The target is a type II toxin-antitoxin system RelE/ParE family toxin from Flavobacteriales.

Target sequence: MRIEWRDKALEELQGIYDYIYIKSPQNAENMLNEILALAESLVDFPFKFPKEPYYNQDNTRFAIKWSYKMIYRVEKERIIIVRVFDCRQNPNKLQK

Starting antibody Fv, with each chain numbered sequentially: VH: QVQLQESGPGLVKPSQTLSLTCSFSGFSLSTSEVDVGWIRQPSGKGLEWLAYILYSGSATYNPSLKSRLTISKDTSKNQVSLKITSVTAADTAVYFCARLTEKGFDYWGQGTLVTVSS VL: DIQMTQSTSSLSASVGDRVTITCRASQRIYFLLAWYQQKPGKAVKLLIYYANRLNSGVPSRFSGSGSGTDYTLTISSLQQEDFATYFCQQDYSSTITFGQGTKLEIK

Predicted structure:
Amino acid sequence: MRIEWRDKALEELQGIYDYIYIKSPQNAENMLNEILALAESLVDFPFKFPKEPYYNQDNTRFAIKWSYKMIYRVEKERIIIVRVFDCRQNPNKLQK
Amino acid sequence: QVQLQESGPGLVKPSQTLSLTCSFSGFSLSTSEVDVGWIRQPSGKGLEWLAYILYSGSATYNPSLKSRLTISKDTSKNQVSLKITSVTAADTAVYFCARLTEKGFDYWGQGTLVTVSS
Amino acid sequence: DIQMTQSTSSLSASVGDRVTITCRASQRIYFLLAWYQQKPGKAVKLLIYYANRLNSGVPSRFSGSGSGTDYTLTISSLQQEDFATYFCQQDYSSTITFGQGTKLEIK
């Protein structure tokens, strides 16, 4: 099973990385490593995290690491990372 | 233990079709969600990706070589094959098969040398 | 296609040195970069994936970093077994490309 990243999720992850990097390159690398580890963990147990209530689809799930929310979709051959964003700024950002 | 082994003809004449086979041990194509790719390396040069075939059977090819390449799998034989048509001296290389995962090409075969010569 | 450029084709170093190998993508690849080690007569080894994640069984002296278009592989204290050719590879595009390689040689 492969992990595929949507461009929106990659842009969001890059934005988080760049924001942290200004103050601490080490913290940016640590954040990136942990978010990527979270994505990797989905391969073994794709349905271990809750259904994403806004999307309301059995195959669309979310995971949280620190304040970051990762939304992903489980397909037969792949896991698609749809979004990665900081919940603290706006918990309802999914509407946008 | 995951192991990949390439098998090929060693020598192929120009204009002929080169056929390569990748055999696997330590996992099964019929029961595993495993993708497989082919990479080649001409002598003294870098790595060139040729194709990969997904678990579903869906294939993707290097655009510069696409018209000459066919990748396929035979789950009953636990093999993946690559064919390259109309070979020239430029196709002389060591050919590798490798398992493709979310990490990239995580297990490689040892490679098999193919020489295109009259 | 996304071109991967390793500007240094050959690098000389001594055991114990800190070595940095660079790789530049022709466009943004968003951390979707791997590093490989090749030695003559041996199977190619995956070292780093997702730009900075160490593959299982790879010594901790290897590390990766970078973002956007510029990526590096670092060996913090070079060992005798680390003399090899190193390739970067992008996995952002469905069409995979490798850098041309950097050969690390004994000074």

All structures and outcomes here are computed predictions, and none comes from a binding measurement.

## VL Tyr30Phe

The first substitution removes the hydroxyl from VL Tyr30 in CDR-L1, which lies against Leu10, Glu11 and Gln14 on a target helix. The variant is predicted to bind about as strongly as the starting design, which remains the baseline.

Phenylalanine touches the same residues, and VL Arg28 gains a salt bridge to target Glu11. The hydroxyl appears dispensable.

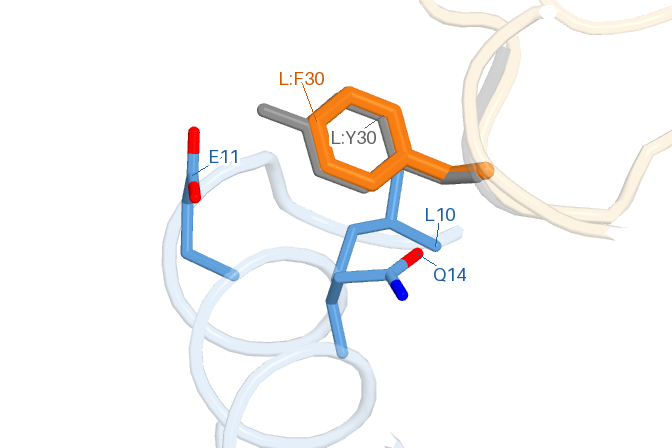
VL Tyr30Phe, with the old side chain gray, the new one orange, and target Leu10, Glu11 and Gln14 blue. Dashes in these pictures mark polar contacts in a single prediction; the description keeps to bonds found in a majority of the models.

## VH Ser56Asn, VL Phe31Ile and VL Tyr49Lys

VH Ser56 hydrogen-bonds to target Glu77, VL Phe31 touches target Gln14, Tyr17 and Leu32, and framework VL Tyr49 hydrogen-bonds to target Glu40. Replacing all three is expected to make binding much weaker.

This variant cannot be placed reliably on the target, so its contacts offer no explanation.

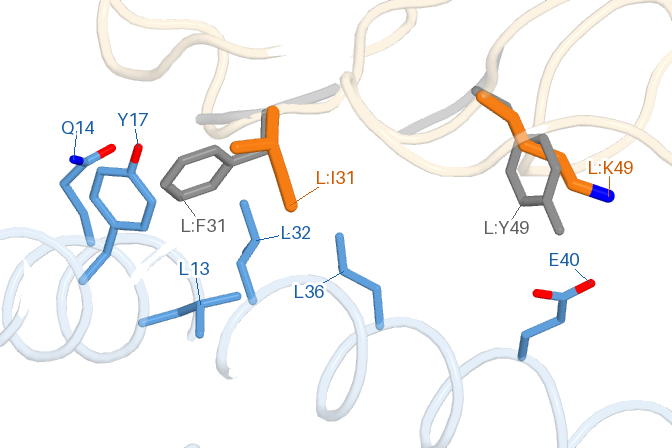
VL Phe31Ile and Tyr49Lys, overlaid on the baseline pose near target Gln14, Tyr17, Leu32 and Glu40.

## VH Glu33Lys

In CDR-H1, VH Glu33 shares a backbone hydrogen bond with target Met1. With lysine here, predicted affinity is greatly improved, and the variant becomes the baseline.

The backbone bond persists and VL Asn52 now touches target Leu32, which hardly explains so large a gain. The charge reversal may suit acidic target residues such as Glu77, although no salt bridge appears.

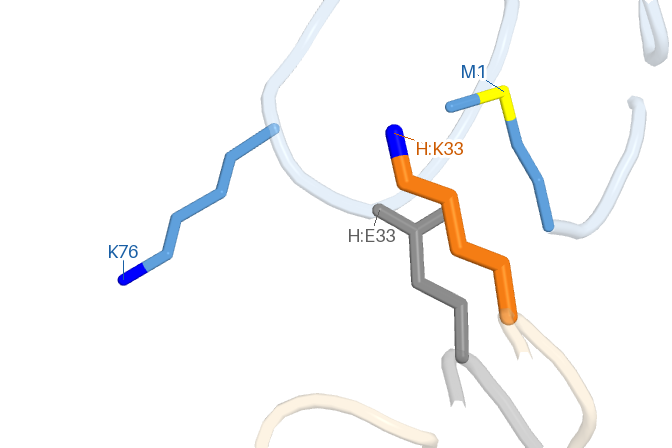
VH Glu33Lys beside target Met1 and Lys76.

## VH Ser58Thr, VL Tyr30Phe and VL Leu32Ser

VH Ser58 grazes target Glu77, VL Tyr30 rests on its target helix, and VL Leu32 contacts target Trp5 and Leu10. The modelled variant binds far less strongly than the baseline.

VL Phe30 keeps the helix contacts, but neither VH Thr58 nor VL Ser32 engages the target consistently. The bonds from VH Lys33 to target Met1 and VL Asp91 to target Arg2 disappear. Losing leucine's hydrophobic packing is a plausible cause, though it is not tested alone.

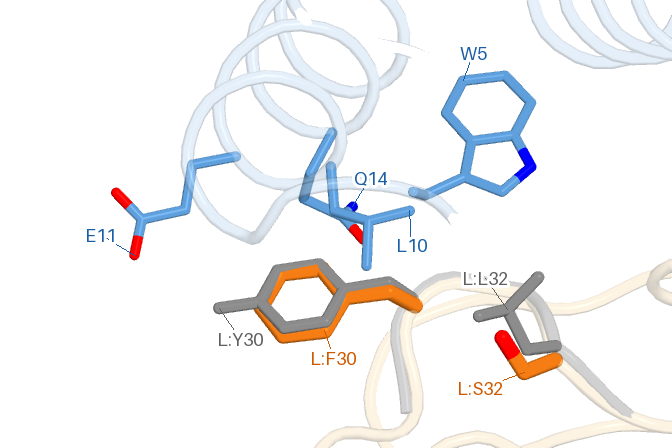
VL Tyr30Phe and Leu32Ser with target Trp5, Leu10, Glu11 and Gln14.

## VH Lys33Asp, VH Ser56Asp and VL Tyr30Phe

VH Lys33 bonds to the backbone of target Met1, VH Ser56 bonds to target Glu77, and VL Tyr30 covers target Leu10, Glu11 and Gln14. Together, these substitutions are expected to weaken binding.

VH Asp33 only brushes Met1, VH Asp56 loses Glu77, and VL Phe30 loses Gln14. Added negative charge near Glu77 may outweigh the salt bridges gained elsewhere, to target Arg2 and Glu11.

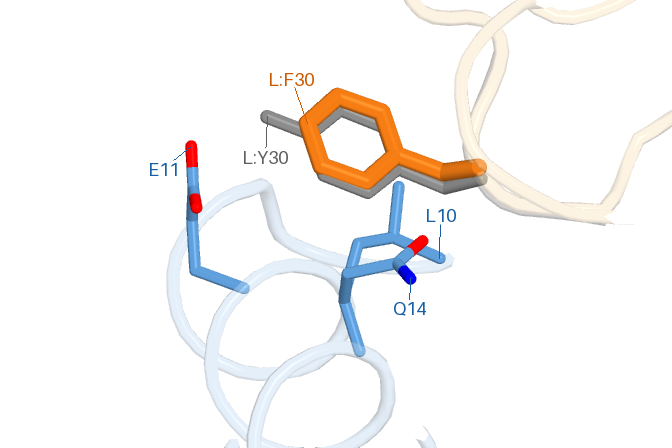
VL Tyr30Phe against target Leu10, Glu11 and Gln14.

## VH Lys103Tyr

VH Lys103 in CDR-H3 forms a salt bridge with target Glu40. With tyrosine in its place, computed affinity is severely compromised.

The ring rests against Glu40 but cannot balance its charge, which probably accounts for much of the loss. VH Lys33 also loses its backbone bond to target Met1.

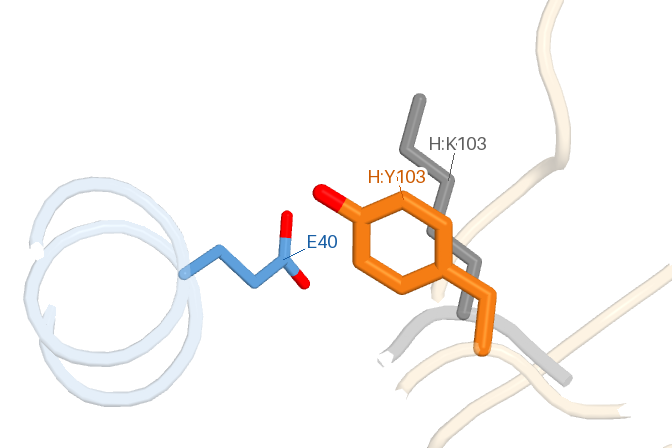
VH Lys103Tyr next to target Glu40.

## VH Leu54Asp, VH Tyr55Phe and VL Tyr30Phe

In CDR-H2, VH Leu54 skims target Arg2 and Glu77, while VH Tyr55 makes no lasting contact. VL Tyr30 lies along target Leu10, Glu11 and Gln14. The variant is predicted to bind more strongly than the baseline, and all three substitutions are carried forward.

VL Phe30 keeps its contacts, VH Phe55 stays unengaged, and VH Asp54 sits near the like charge of Glu77, normally a liability. The benefit may be indirect, as VH Leu100 now meets target Arg2 and VL Arg28 pairs with target Glu11. No single substitution can be credited.

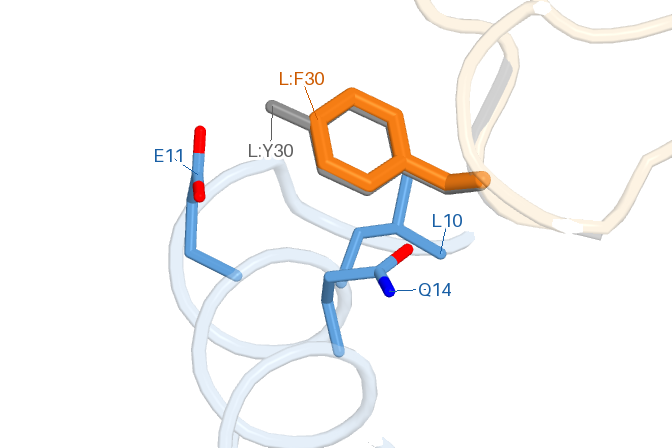
VL Tyr30Phe alongside target Leu10, Glu11 and Gln14.

## VH Thr101Glu, VL Tyr50Met and VL Tyr92Lys

VH Thr101 lightly touches target Arg2, VL Tyr50 leans on target Leu36, and VL Tyr92 hydrogen-bonds to target Asp7 while touching Leu10. Adding these substitutions is expected to make binding much weaker.

VL Lys92 forms a salt bridge with Asp7 and keeps Leu10, and VL Met50 contacts target Trp5 and Leu36. VH Glu101 finds no stable partner, and VH Asp35 loses its packing against Arg2. The contacts leave the cause unclear, but show that a new salt bridge does not guarantee a gain.

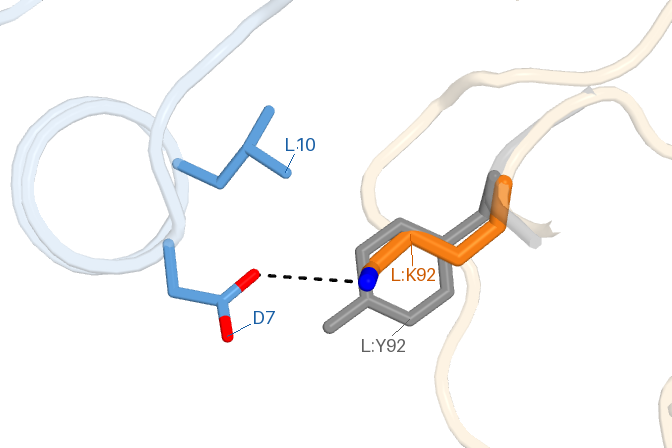
VL Tyr92Lys with target Asp7 and Leu10.

## VH Glu102Tyr

VH Glu102 in CDR-H3 touches target Ile3 and Val43, with its negative charge close to target Glu40. Predicted affinity is improved with tyrosine, making this the new baseline.

VH Tyr102 fits against target Arg2, Ile3, Glu40 and Val43, hydrogen-bonds to Glu40, and makes a backbone bond with Met1. VH Thr101 gains a backbone hydrogen bond to Arg2, although VH Lys103 loses its salt bridge. A large neutral ring probably relieves repulsion while covering this partly hydrophobic patch.

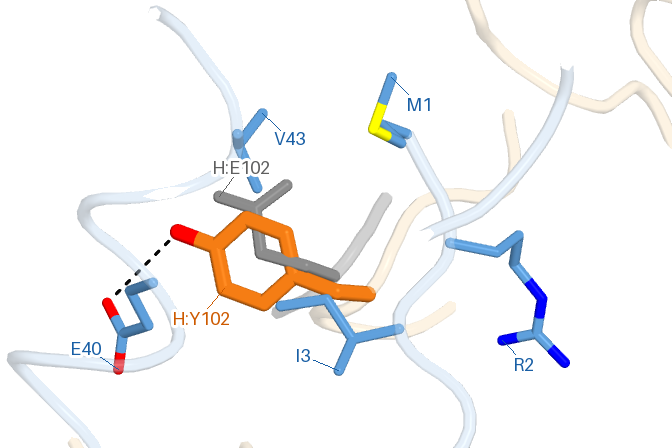
VH Glu102Tyr among target Met1, Arg2, Ile3, Glu40 and Val43.

## VH Lys33Phe

VH Lys33 now lies against target Met1 as well as bonding to its backbone. The phenylalanine variant is computed to bind less strongly than the baseline.

Both interactions survive, but VH Asp54 stops packing against target Glu77 and VH Thr101 loses its bond to target Arg2. Hydrophobic bulk seems a poor replacement for positive charge here.

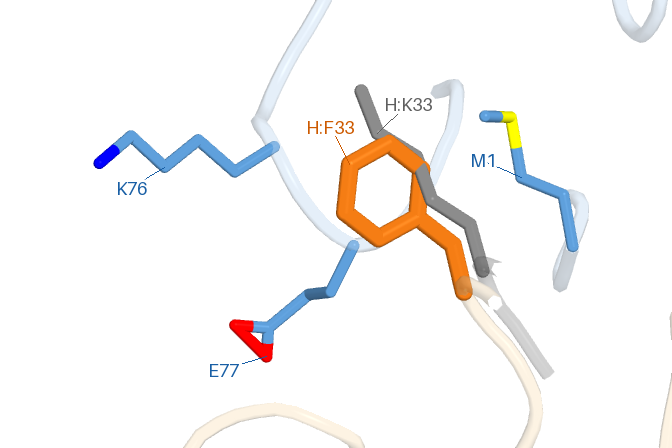
VH Lys33Phe near target Met1, Lys76 and Glu77.

## VH Tyr102Ser

VH Tyr102 spans from the target's first three residues to its Glu40 and Val43. Shrinking it to serine is expected to weaken binding greatly.

Serine retains only target Ile3, and the hydrogen bonds from VH Thr101 to target Arg2 and VL Tyr50 to target Trp5 vanish. It is probably too short to bridge the patch.

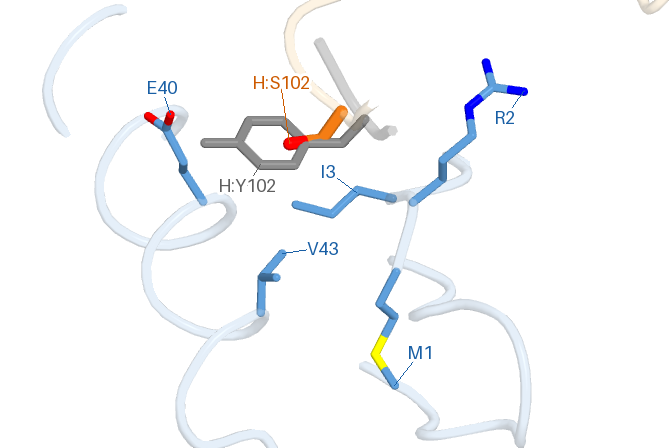
VH Tyr102Ser with target Met1, Arg2, Ile3, Glu40 and Val43.

## VH Lys33Asp

Aspartate replaces VH Lys33, the neighbor of target Met1, this time as a lone substitution. Modelled affinity is compromised.

The Met1 contacts hold, while VH Thr101 loses its bond to target Arg2. Lysine has now outperformed glutamate, phenylalanine and aspartate, suggesting a charge preference that direct contacts do not reveal.

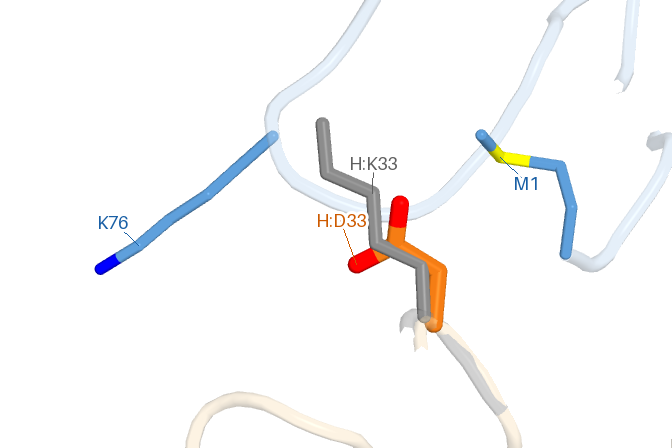
VH Lys33Asp beside target Met1 and Lys76.

## VL Tyr50Met

In the baseline, VL Tyr50 of CDR-L2 hydrogen-bonds to target Trp5 and touches target Leu36. The methionine variant is predicted to bind less strongly.

Methionine keeps Leu36 but loses the hydrogen bond, and VL Phe31 trades Trp5 for target Gln14, Tyr17 and Leu32. Tyrosine's combination of ring and hydroxyl may help seat VL around Trp5.

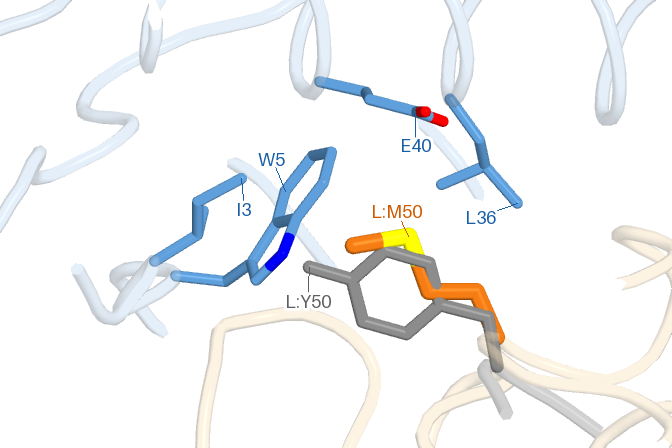
VL Tyr50Met with target Ile3, Trp5, Leu36 and Glu40.

## VL Asp91Tyr

VL Asp91 in CDR-L3 makes a salt bridge with target Arg2. Introducing tyrosine is expected to make binding weaker.

The ring has no persistent target contact, and VH Thr101 also loses its bond to Arg2. A new hydrogen bond from VH Lys33 to the backbone of target Lys76 apparently cannot make up for the missing charge pair.

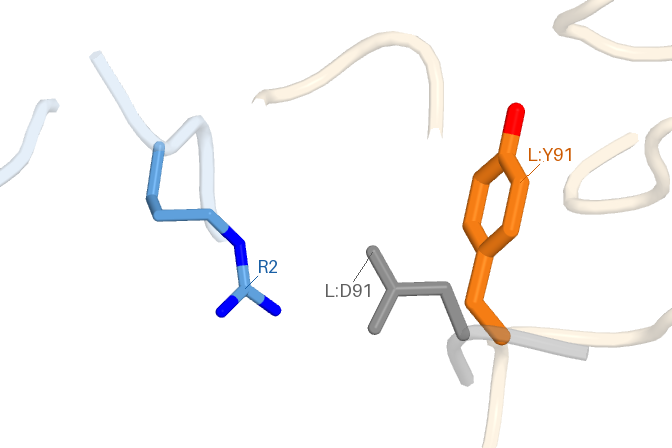
VL Asp91Tyr next to target Arg2.

## VH Ser56His, VH Tyr102Leu and VL Phe30Met

VH Ser56 now only grazes target Glu77, VH Tyr102 covers the patch around target Ile3 and Glu40, and VL Phe30 meets target Leu10, Glu11 and Gln14. With all three replaced, predicted affinity is severely compromised.

No dependable binding geometry emerges. Losing VH Tyr102 may contribute, given the serine result, but the effects cannot be separated.

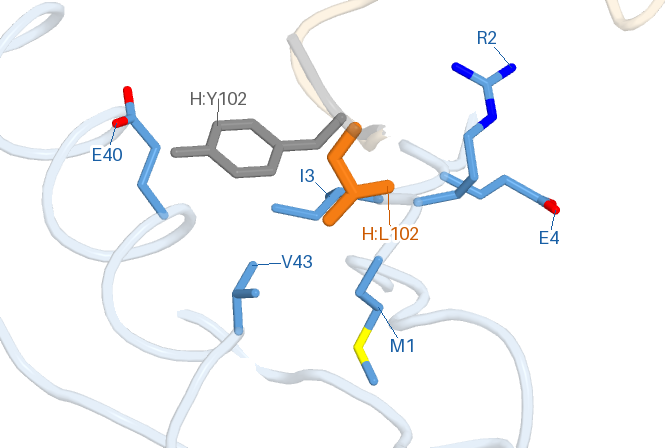
VH Tyr102Leu, overlaid on the baseline pose near target Met1, Arg2, Ile3, Glu40 and Val43.

## VH Tyr102Gln

Glutamine replaces VH Tyr102, which bonds to target Met1 and Glu40 and touches Arg2, Ile3 and Val43. The modelled variant binds less strongly than the baseline.

Glutamine still reaches Ile3 and Val43 and hydrogen-bonds to Glu40, but gives up Met1 and Arg2. Its length and polar tip seem to reproduce only part of tyrosine's role.

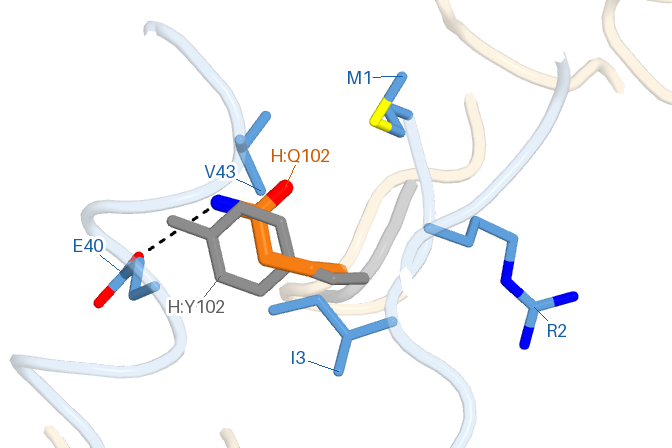
VH Tyr102Gln among target Met1, Arg2, Ile3, Glu40 and Val43.

## VH Tyr102Asn

Asparagine, one methylene shorter than glutamine, takes the place of VH Tyr102 between target Ile3 and Glu40. This substitution is expected to make binding much weaker.

As with serine, only the Ile3 contact remains, and VH Asp35 and Thr101 lose their bonds to target Arg2. Since glutamine carries the same amide and costs less, reach probably matters here.

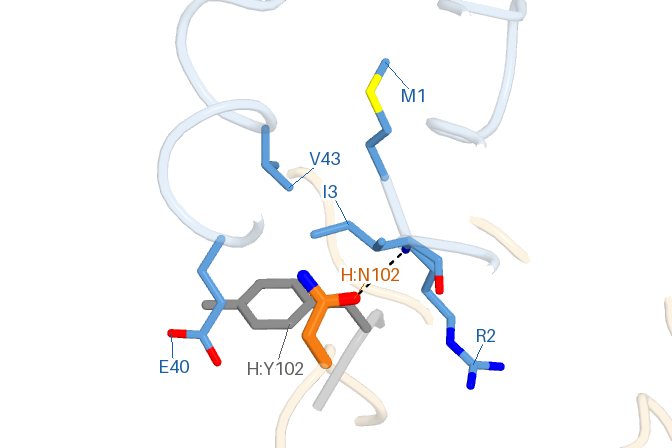
VH Tyr102Asn with target Met1, Arg2, Ile3, Glu40 and Val43.

## VL Asn52His

VL Asn52 in CDR-L2 hydrogen-bonds to target Glu29 and Asn33. With histidine, computed affinity is essentially unaltered, and the baseline stays.

Histidine keeps the Glu29 bond and lies against target Glu29 and Leu32. VL Arg53 picks up a bond to Asn33, while VH Tyr102 loses its bond to target Glu40. The gains and losses appear to cancel.

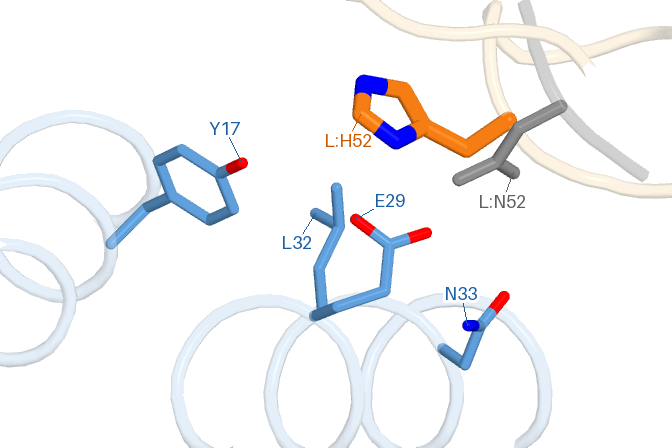
VL Asn52His near target Tyr17, Glu29, Leu32 and Asn33.

## The final design and what the target favors

The best design carries VH Glu33Lys, Leu54Asp, Tyr55Phe and Glu102Tyr, together with VL Tyr30Phe. It has a confidently modelled interface and is predicted to bind far more strongly than the starting design.

Final sequence: VH: QVQLQESGPGLVKPSQTLSLTCSFSGFSLSTSKVDVGWIRQPSGKGLEWLAYIDFSGSATYNPSLKSRLTISKDTSKNQVSLKITSVTAADTAVYFCARLTYKGFDYWGQGTLVTVSS VL: DIQMTQSTSSLSASVGDRVTITCRASQRIFFLLAWYQQKPGKAVKLLIYYANRLNSGVPSRFSGSGSGTDYTLTISSLQQEDFATYFCQQDYSSTITFGQGTKLEIK

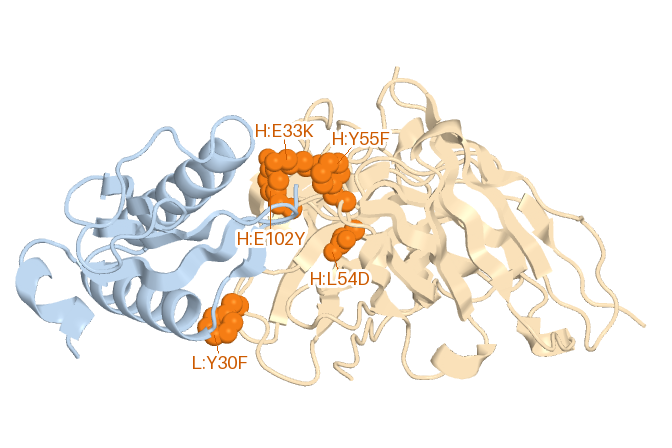
The final complex, with the target pale blue, the binder pale orange and the substituted side chains as orange spheres.

Around the target's N-terminus, the predictions favor lysine at VH 33, an acid at VL 91 to pair with target Arg2, and tyrosine at VH 102 to reach across to target Glu40 and Val43. Lysine is also preferred to tyrosine at VH 103, though that comparison precedes VH Tyr102.

Along the target's helices and Trp5, they favor tyrosine at VL 50 and, less certainly, hydrophobic side chains like those of VL Phe31 and Leu32. VL 30 accepts tyrosine or phenylalanine, and VL 52 asparagine or histidine. The predictions argue against acids or phenylalanine at VH 33, short or acidic side chains at VH 102, and trading the charged partners of target Arg2 and Glu40 for aromatic bulk.